Engineer: The target is protein S100 from Percidae: MSKLQTAMAILIEVFHSYSGKEGDKNKLNKSELKNLLKTELKIDGGDSREIEGMMRELDADRDGEVNFQEYVTLVAAMTMISNEFFQK

The starting design is a 90-residue minibinder: SSRENREMRKRIKLLKAQVSFLALQIPSLKGQVKERKKALAAGEDPEEQRRTIEWARSQIPRLKEFRKRMTPKAKREIAELEARLAAEAQ

Co-folded model of the target and the binder:
Amino acid sequence: MSKLQTAMAILIEVFHSYSGKEGDKNKLNKSELKNLLKTELKIDGGDSREIEGMMRELDADRDGEVNFQEYVTLVAAMTMISNEFFQK
Amino acid sequence: SSRENREMRKRIKLLKAQVSFLALQIPSLKGQVKERKKALAAGEDPEEQRRTIEWARSQIPRLKEFRKRMTPKAKREIAELEARLAAEAQ
Repeated sequence: MSKLQTAMAILIEVFHSYSGKEGDKNKLNKSELKNLLKTELKIDGGDSREIEGMMRELDADRDGEVNFQEYVTLVAAMTMISNEFFQK
Repeated sequence: SSRENREMRKRIKLLKAQVSFLALQIPSLKGQVKERKKALAAGEDPEEQRRTIEWARSQIPRLKEFRKRMTPKAKREIAELEARLAAEAQ
């Protein structure tokens, strides 16, 4: 399996490992997204205003949930700005 | 037009996500250092932990400078797009 196929598989597996725990198994609620960010990105701080802001910006508004498309959009946004950082 | 407004809203969403992510990268690296220090104290892979701690610490000032440059650019574009959307609204 190629590096890209592996990366895509891991991206998908990460989403479902958090979204499949409770409620709508195809969406991340607020708690699940916070756990994903803390575990996968090592963001320490349960009451971080930055995490709350990220939830709001992902348009997880209204019901406080993030679907797969919104998750991929977040990952793309993070990857694009990270790529700019590394090309310094 | 309706399509232009949808594209502006998509661009705003992308830029806002990037601003939020840039704000979170430094806490993320600091959290990584904290976890690696725990592993080092427990005797887990000491050479690997030291190397990763050094790398993460070297990235923090680079990220601070990058955020200082990039966040104002993103916020200016967000403000411009929001003003255009407000002008299109009745």

What does the site look like?

Analyst: The target offers a loop around Ile43 and Asp44, a helical stretch with acidic Glu50 and Glu57 flanking Met54, and a largely hydrophobic helical surface from Ala77 to Phe85. Two binder helices face it. All structures and outcomes here are computed predictions, not measurements.

Engineer: What do the binder replacements Leu22Ile and Pro27Ala do in the first helix?

Analyst: They are predicted to be harmless, with no real gain. Ile22 keeps leucine's contact with target Ile81 and Ala27 reaches target Glu50, while binder Gln18 loses its hydrogen bond to the target's Ala77 backbone. The starting design remains the running best.

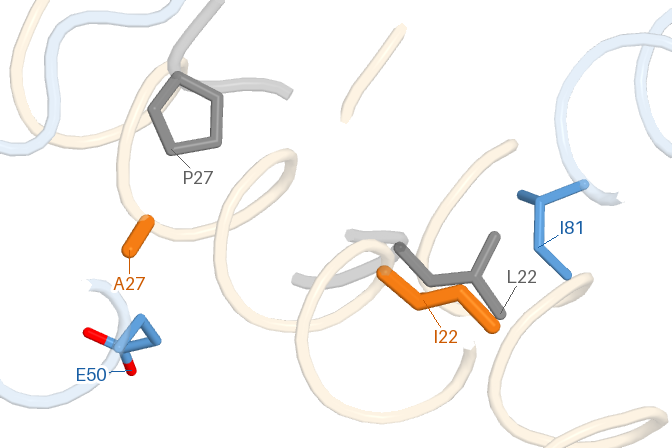
Leu22Ile and Pro27Ala are shown near target Glu50 and Ile81, with old side chains gray, new ones orange and target residues blue. The close-ups each come from a single predicted structure, whose polar contacts are dashed; a bond that most other predictions lack is treated as absent in the text.

Engineer: And Ser20Arg, with Met70Lys in the second helix?

Analyst: This pair is predicted to be helpful and becomes the running best. Ser20 rests against target Met54; arginine keeps that contact and forms salt bridges to target Glu50 and Glu57, despite the target's nearby Arg56. Lys70 bridges to target Glu84, which methionine only grazes. Charge pairing probably helps, though neither replacement is isolated.

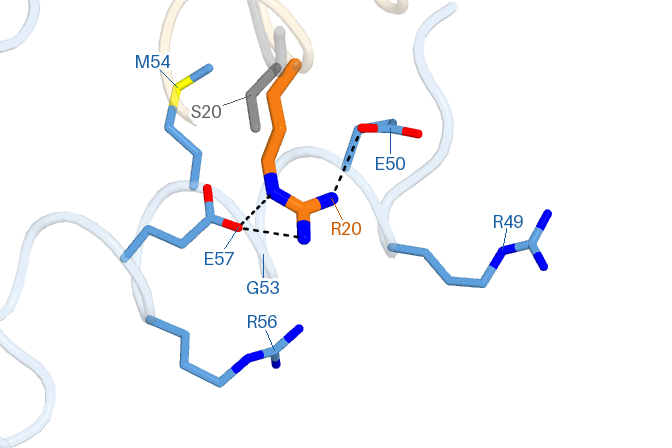
Ser20Arg is shown with target Glu50, Met54, Arg56 and Glu57.

Engineer: How about Lys13Thr and Phe66Asn?

Analyst: They are predicted to be harmful. Position 13, in the first helix, makes little contact either way. Phe66, in the second, covers target Ile81, Glu84 and Phe85, whereas asparagine retains only Phe85. Lost hydrophobic coverage is a plausible cause.

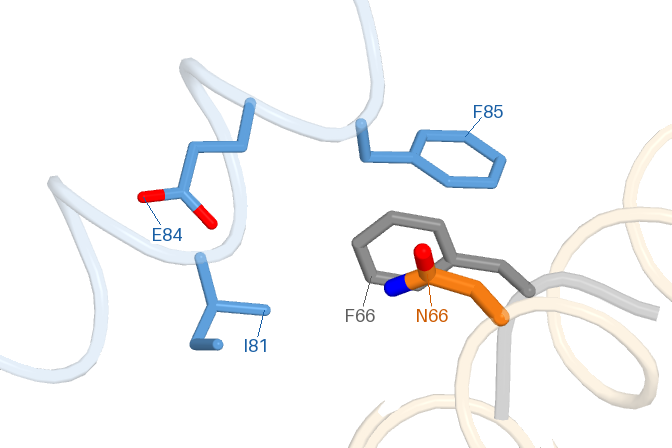
Phe66Asn appears beside target Ile81, Glu84 and Phe85.

Engineer: What comes of Pro27Asn with Gln59Leu?

Analyst: The variant is predicted to be harmless but is not kept. Leu59 settles against target Phe85, which glutamine only brushes, while Asn27 gives up proline's faint loop contact. Binder Ala23 and Ser28 also lose packing, so gains and losses may cancel.

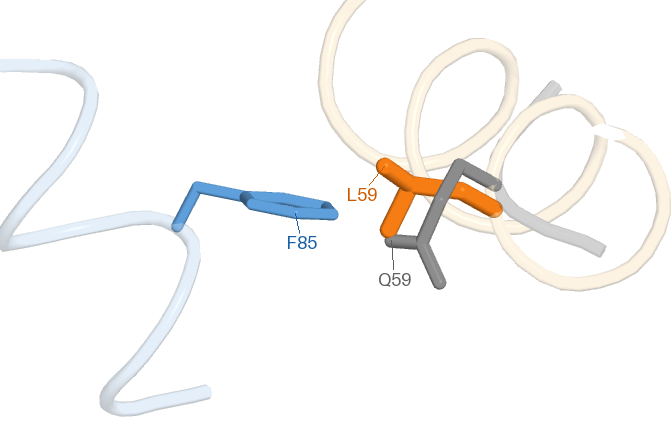
Gln59Leu is drawn with target Phe85.

Engineer: And Gly31Asn alone?

Analyst: It is predicted to be helpful and is carried forward. Glycine has no stable partner, but asparagine reaches from the first helix to target Gly45. Binder Ser28 shifts its hydrogen bond from the backbone of target Lys42 to that of Asp44, suggesting a better fit along the loop.

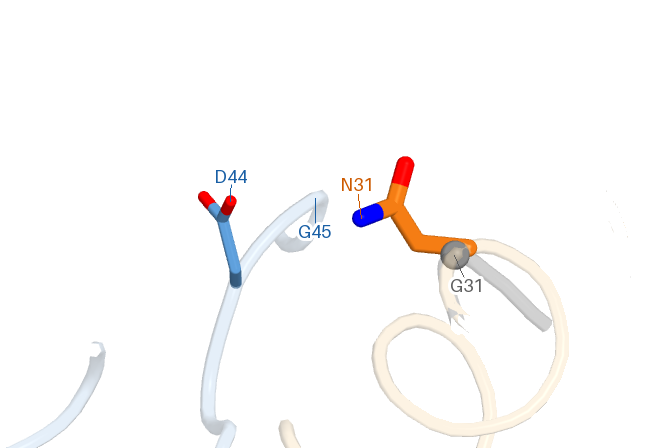
Gly31Asn is shown beside target Asp44 and Gly45.

Engineer: What about Leu24Phe and Leu63Ile?

Analyst: Together they are predicted to be very harmful. Position 24 keeps target Ile43 and Glu50 but trades Ile51 for Met54, and binder Asn31 loses target Gly45. Position 63 meets target Phe85 either way. The bulky ring may disturb the fit beside the loop.

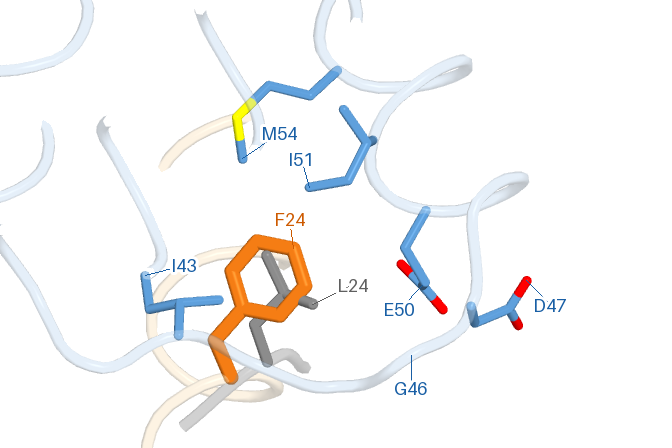
Leu24Phe appears among target Ile43, Glu50, Ile51 and Met54.

Engineer: How does Ser28Asp fare?

Analyst: It is predicted to be strongly harmful. Aspartate keeps serine's hydrogen bond to the target's Asp44 backbone and adds contact with Ile43, while binder Lys13 leaves target Leu58 and Thr73. The local contacts don't explain the loss, though a larger, charged group may sit poorly here.

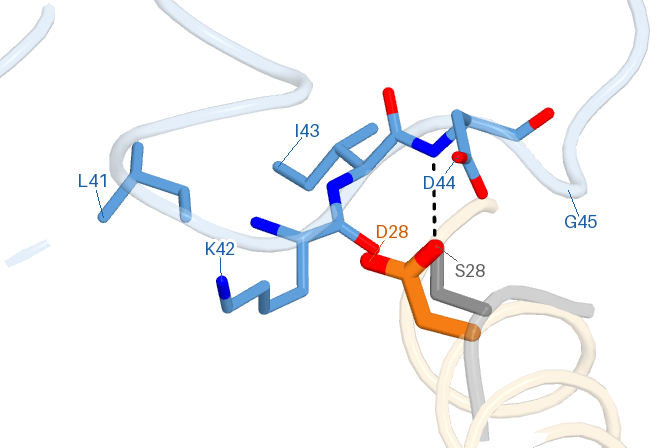
Ser28Asp is shown with target residues Leu41 through Gly45.

Engineer: And Lys13Thr paired with Gln32Leu?

Analyst: That variant is predicted to be harmful. Lysine's long chain lies against target Leu58 and Thr73, which the shorter threonine hardly reaches. Leu32 loses glutamine's slight touch on target Lys42. Either replacement could be responsible.

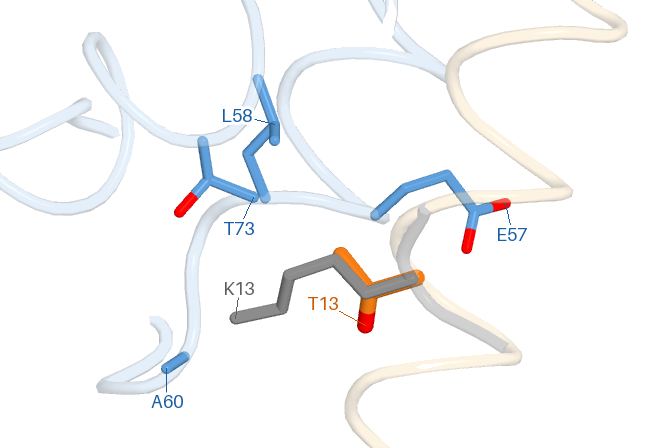
Lys13Thr is drawn with target Glu57, Leu58, Ala60 and Thr73.

Engineer: What does Pro27Ala do by itself?

Analyst: Here it is predicted to be harmful. In the running best, proline rests on target Gly46, and alanine merely skims the loop. The earlier pairs replace a proline making little or no contact, which may explain why they are tolerated.

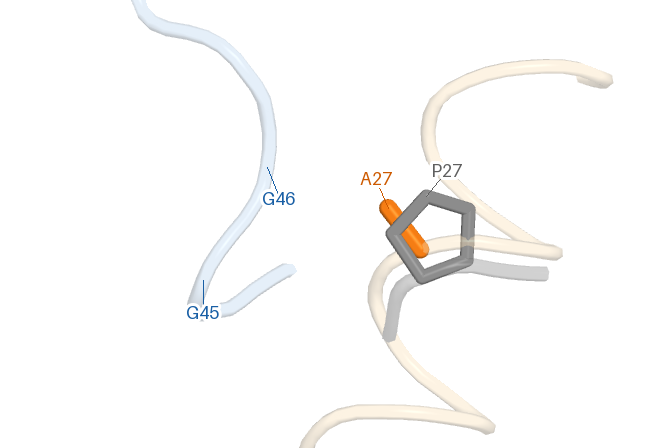
Pro27Ala appears next to target Gly45 and Gly46.

Engineer: And Arg62Ile, in the second helix?

Analyst: It is predicted to be harmless, leaving the running best unchanged. Both side chains lie against target Phe85, so this contact seems not to need a charge.

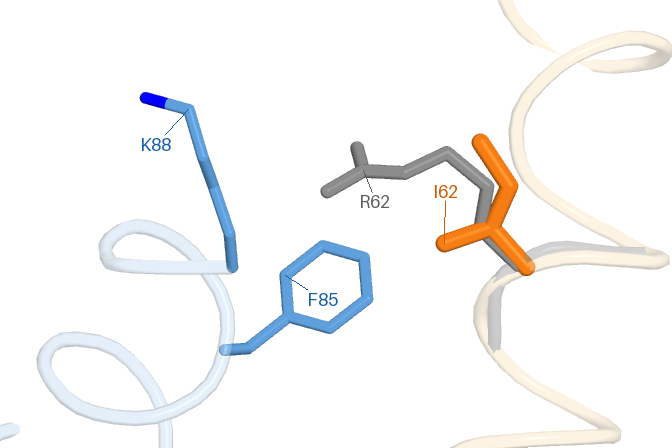
Arg62Ile is shown with target Phe85 and Lys88.

Engineer: What happens with Arg20Phe and Ser28Arg?

Analyst: The combination is predicted to be harmful. Phenylalanine covers much the same surface as Arg20 but cannot form salt bridges with target Glu50 and Glu57. Arg28 leans on target Lys42 and Ile43 without serine's bond to Asp44. Packing apparently fails to make up for those polar interactions.

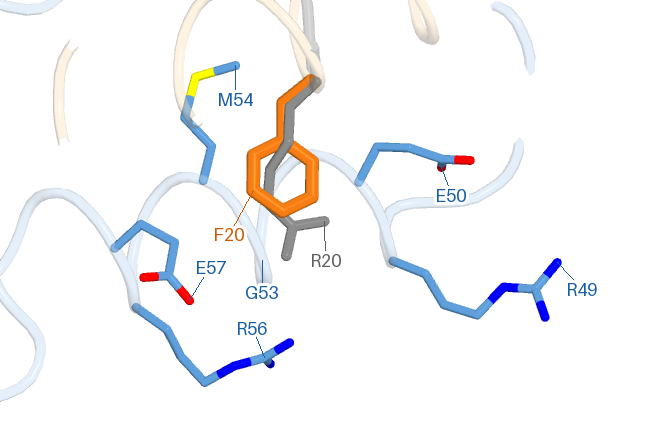
Arg20Phe is drawn among target Glu50, Gly53, Met54 and Glu57.

Engineer: How about Phe66Met?

Analyst: This replacement is predicted to be harmful. Methionine holds target Glu84 and Phe85 but loses Ile81, and binder Gln18 loses its bond to target Ala77. The asparagine variant shares both losses, suggesting that the broad ring helps seat the binder here.

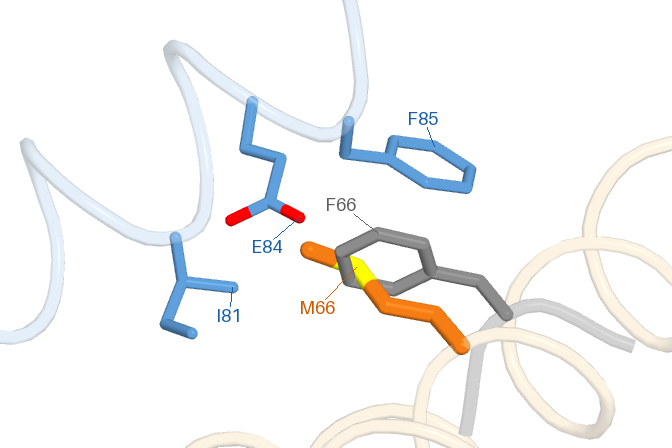
Phe66Met is shown beside target Ile81, Glu84 and Phe85.

Engineer: And Lys16Asp with Arg20Met?

Analyst: They are predicted to be severely harmful. Asp16 puts a negative charge where lysine meets target Glu57, and Met20 keeps arginine's packing without its salt bridges. Both probably suit this acidic patch poorly. Binder Ser28 also loses its bond to target Asp44.

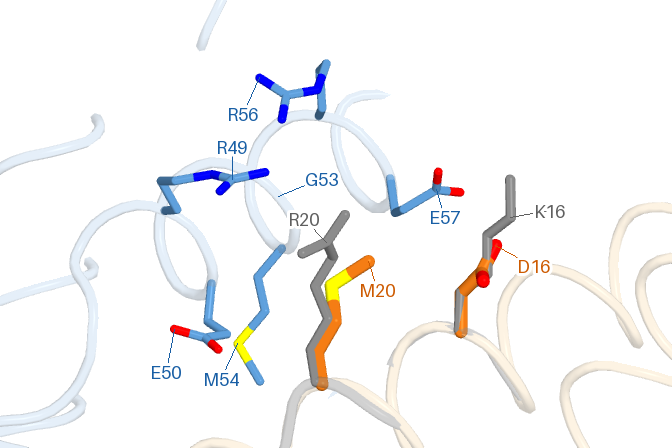
Lys16Asp and Arg20Met appear with target Glu50, Met54 and Glu57.

Engineer: What about Lys13Phe and Leu24Ile?

Analyst: This pair is predicted to be very harmful. Phe13 retains target Leu58 and Thr73 and adds Glu57, placing a nonpolar ring against a charge. Ile24 loses target Ile51, as Phe24 does. Leucine's shape may matter, but it is never replaced alone.

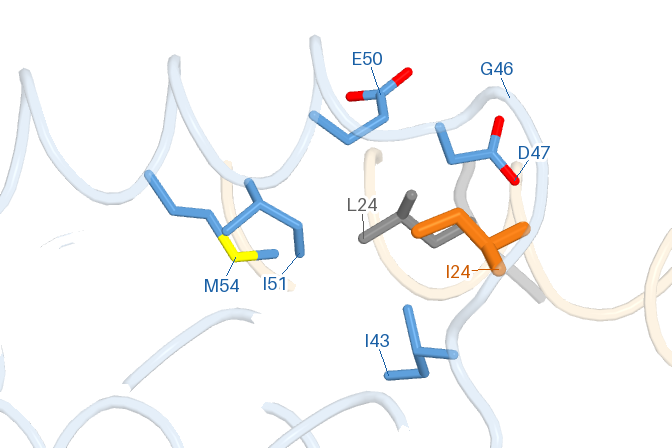
Leu24Ile is drawn with target Ile43, Glu50, Ile51 and Met54.

Engineer: How do Arg20Leu and Ala23Gly fare?

Analyst: They are predicted to be highly harmful. Leucine touches target Met54 and Glu57 but forfeits the salt bridges, like the other nonpolar replacements there. Gly23 loses most of alanine's contact with target Glu50 and may also loosen the binder's helix.

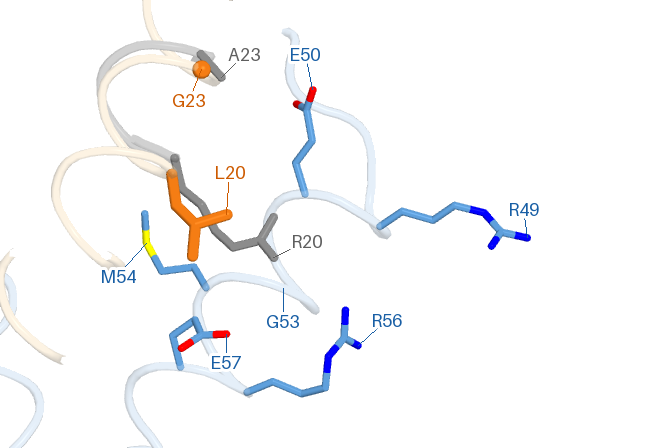
Arg20Leu and Ala23Gly are shown near target Glu50, Met54 and Glu57.

Engineer: And Ser28Trp?

Analyst: Tryptophan is predicted to be very harmful. It lies against target Lys42 and Ile43, bonding to the backbone of Lys42 instead of Asp44. Every variant with a larger residue here fares worse, so serine's small size probably suits the loop.

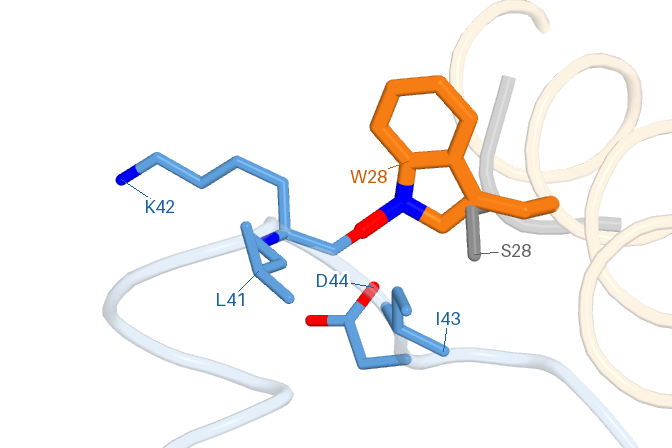
Ser28Trp appears with target residues Leu41 through Asp44.

Engineer: What do Ala17Val and Gln25Leu do?

Analyst: These first-helix replacements are predicted to be helpful and are kept. Alanine only grazes target Met54, Leu74 and Ala77, whereas valine nestles against Leu58 and Ala77, plausibly filling a hydrophobic gap. Position 25 has no stable target contact before or after, but an indirect contribution remains possible.

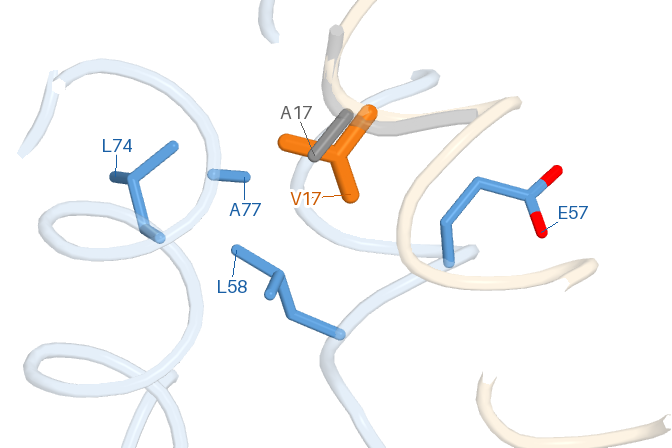
Ala17Val is shown among target Glu57, Leu58, Leu74 and Ala77.

Engineer: Which design is best overall?

Analyst: The one carrying Ala17Val, Ser20Arg, Gln25Leu, Gly31Asn and Met70Lys is predicted to be far better than the start, with a confidently modelled interface. Its sequence is: SSRENREMRKRIKLLKVQVRFLALLIPSLKNQVKERKKALAAGEDPEEQRRTIEWARSQIPRLKEFRKRKTPKAKREIAELEARLAAEAQ

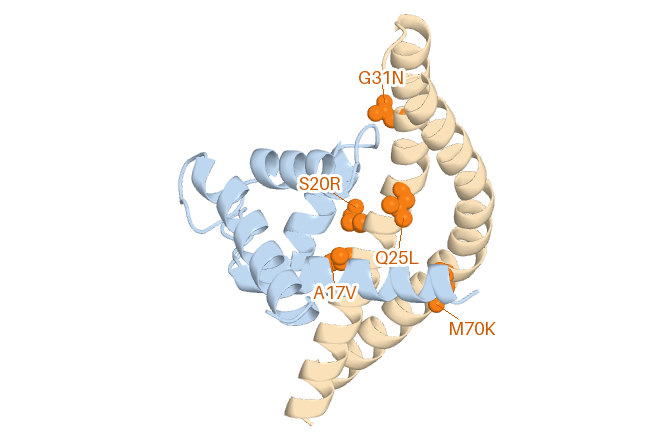
The whole final complex shows the target in pale blue and the binder in pale orange, with side chains that differ from the start as orange spheres.

Engineer: So what does this target want from a binder?

Analyst: The predictions favor a hydrophobic center, with binder Leu14, Val17, Phe21, Leu22 and Leu24 covering the target around Ile43, Met54, Ala77 and Ile81. Binder Phe66 spans target Ile81 and Phe85, while position 62 accepts arginine or isoleucine.

Around that center, they favor positive side chains facing acids: binder Arg20 bridging to target Glu50, Lys70 to target Glu84, and Lys13 and Lys16 beside target Glu57. Along the target's loop, they prefer binder Pro27, a small hydrogen-bonding Ser28, and Asn31.

They argue against enlarging position 28 or removing the ring at 66. With less certainty, because the evidence comes from paired replacements, they also disfavor an acid at 16, a nonpolar residue at 20, and replacing binder Lys13 or Leu24.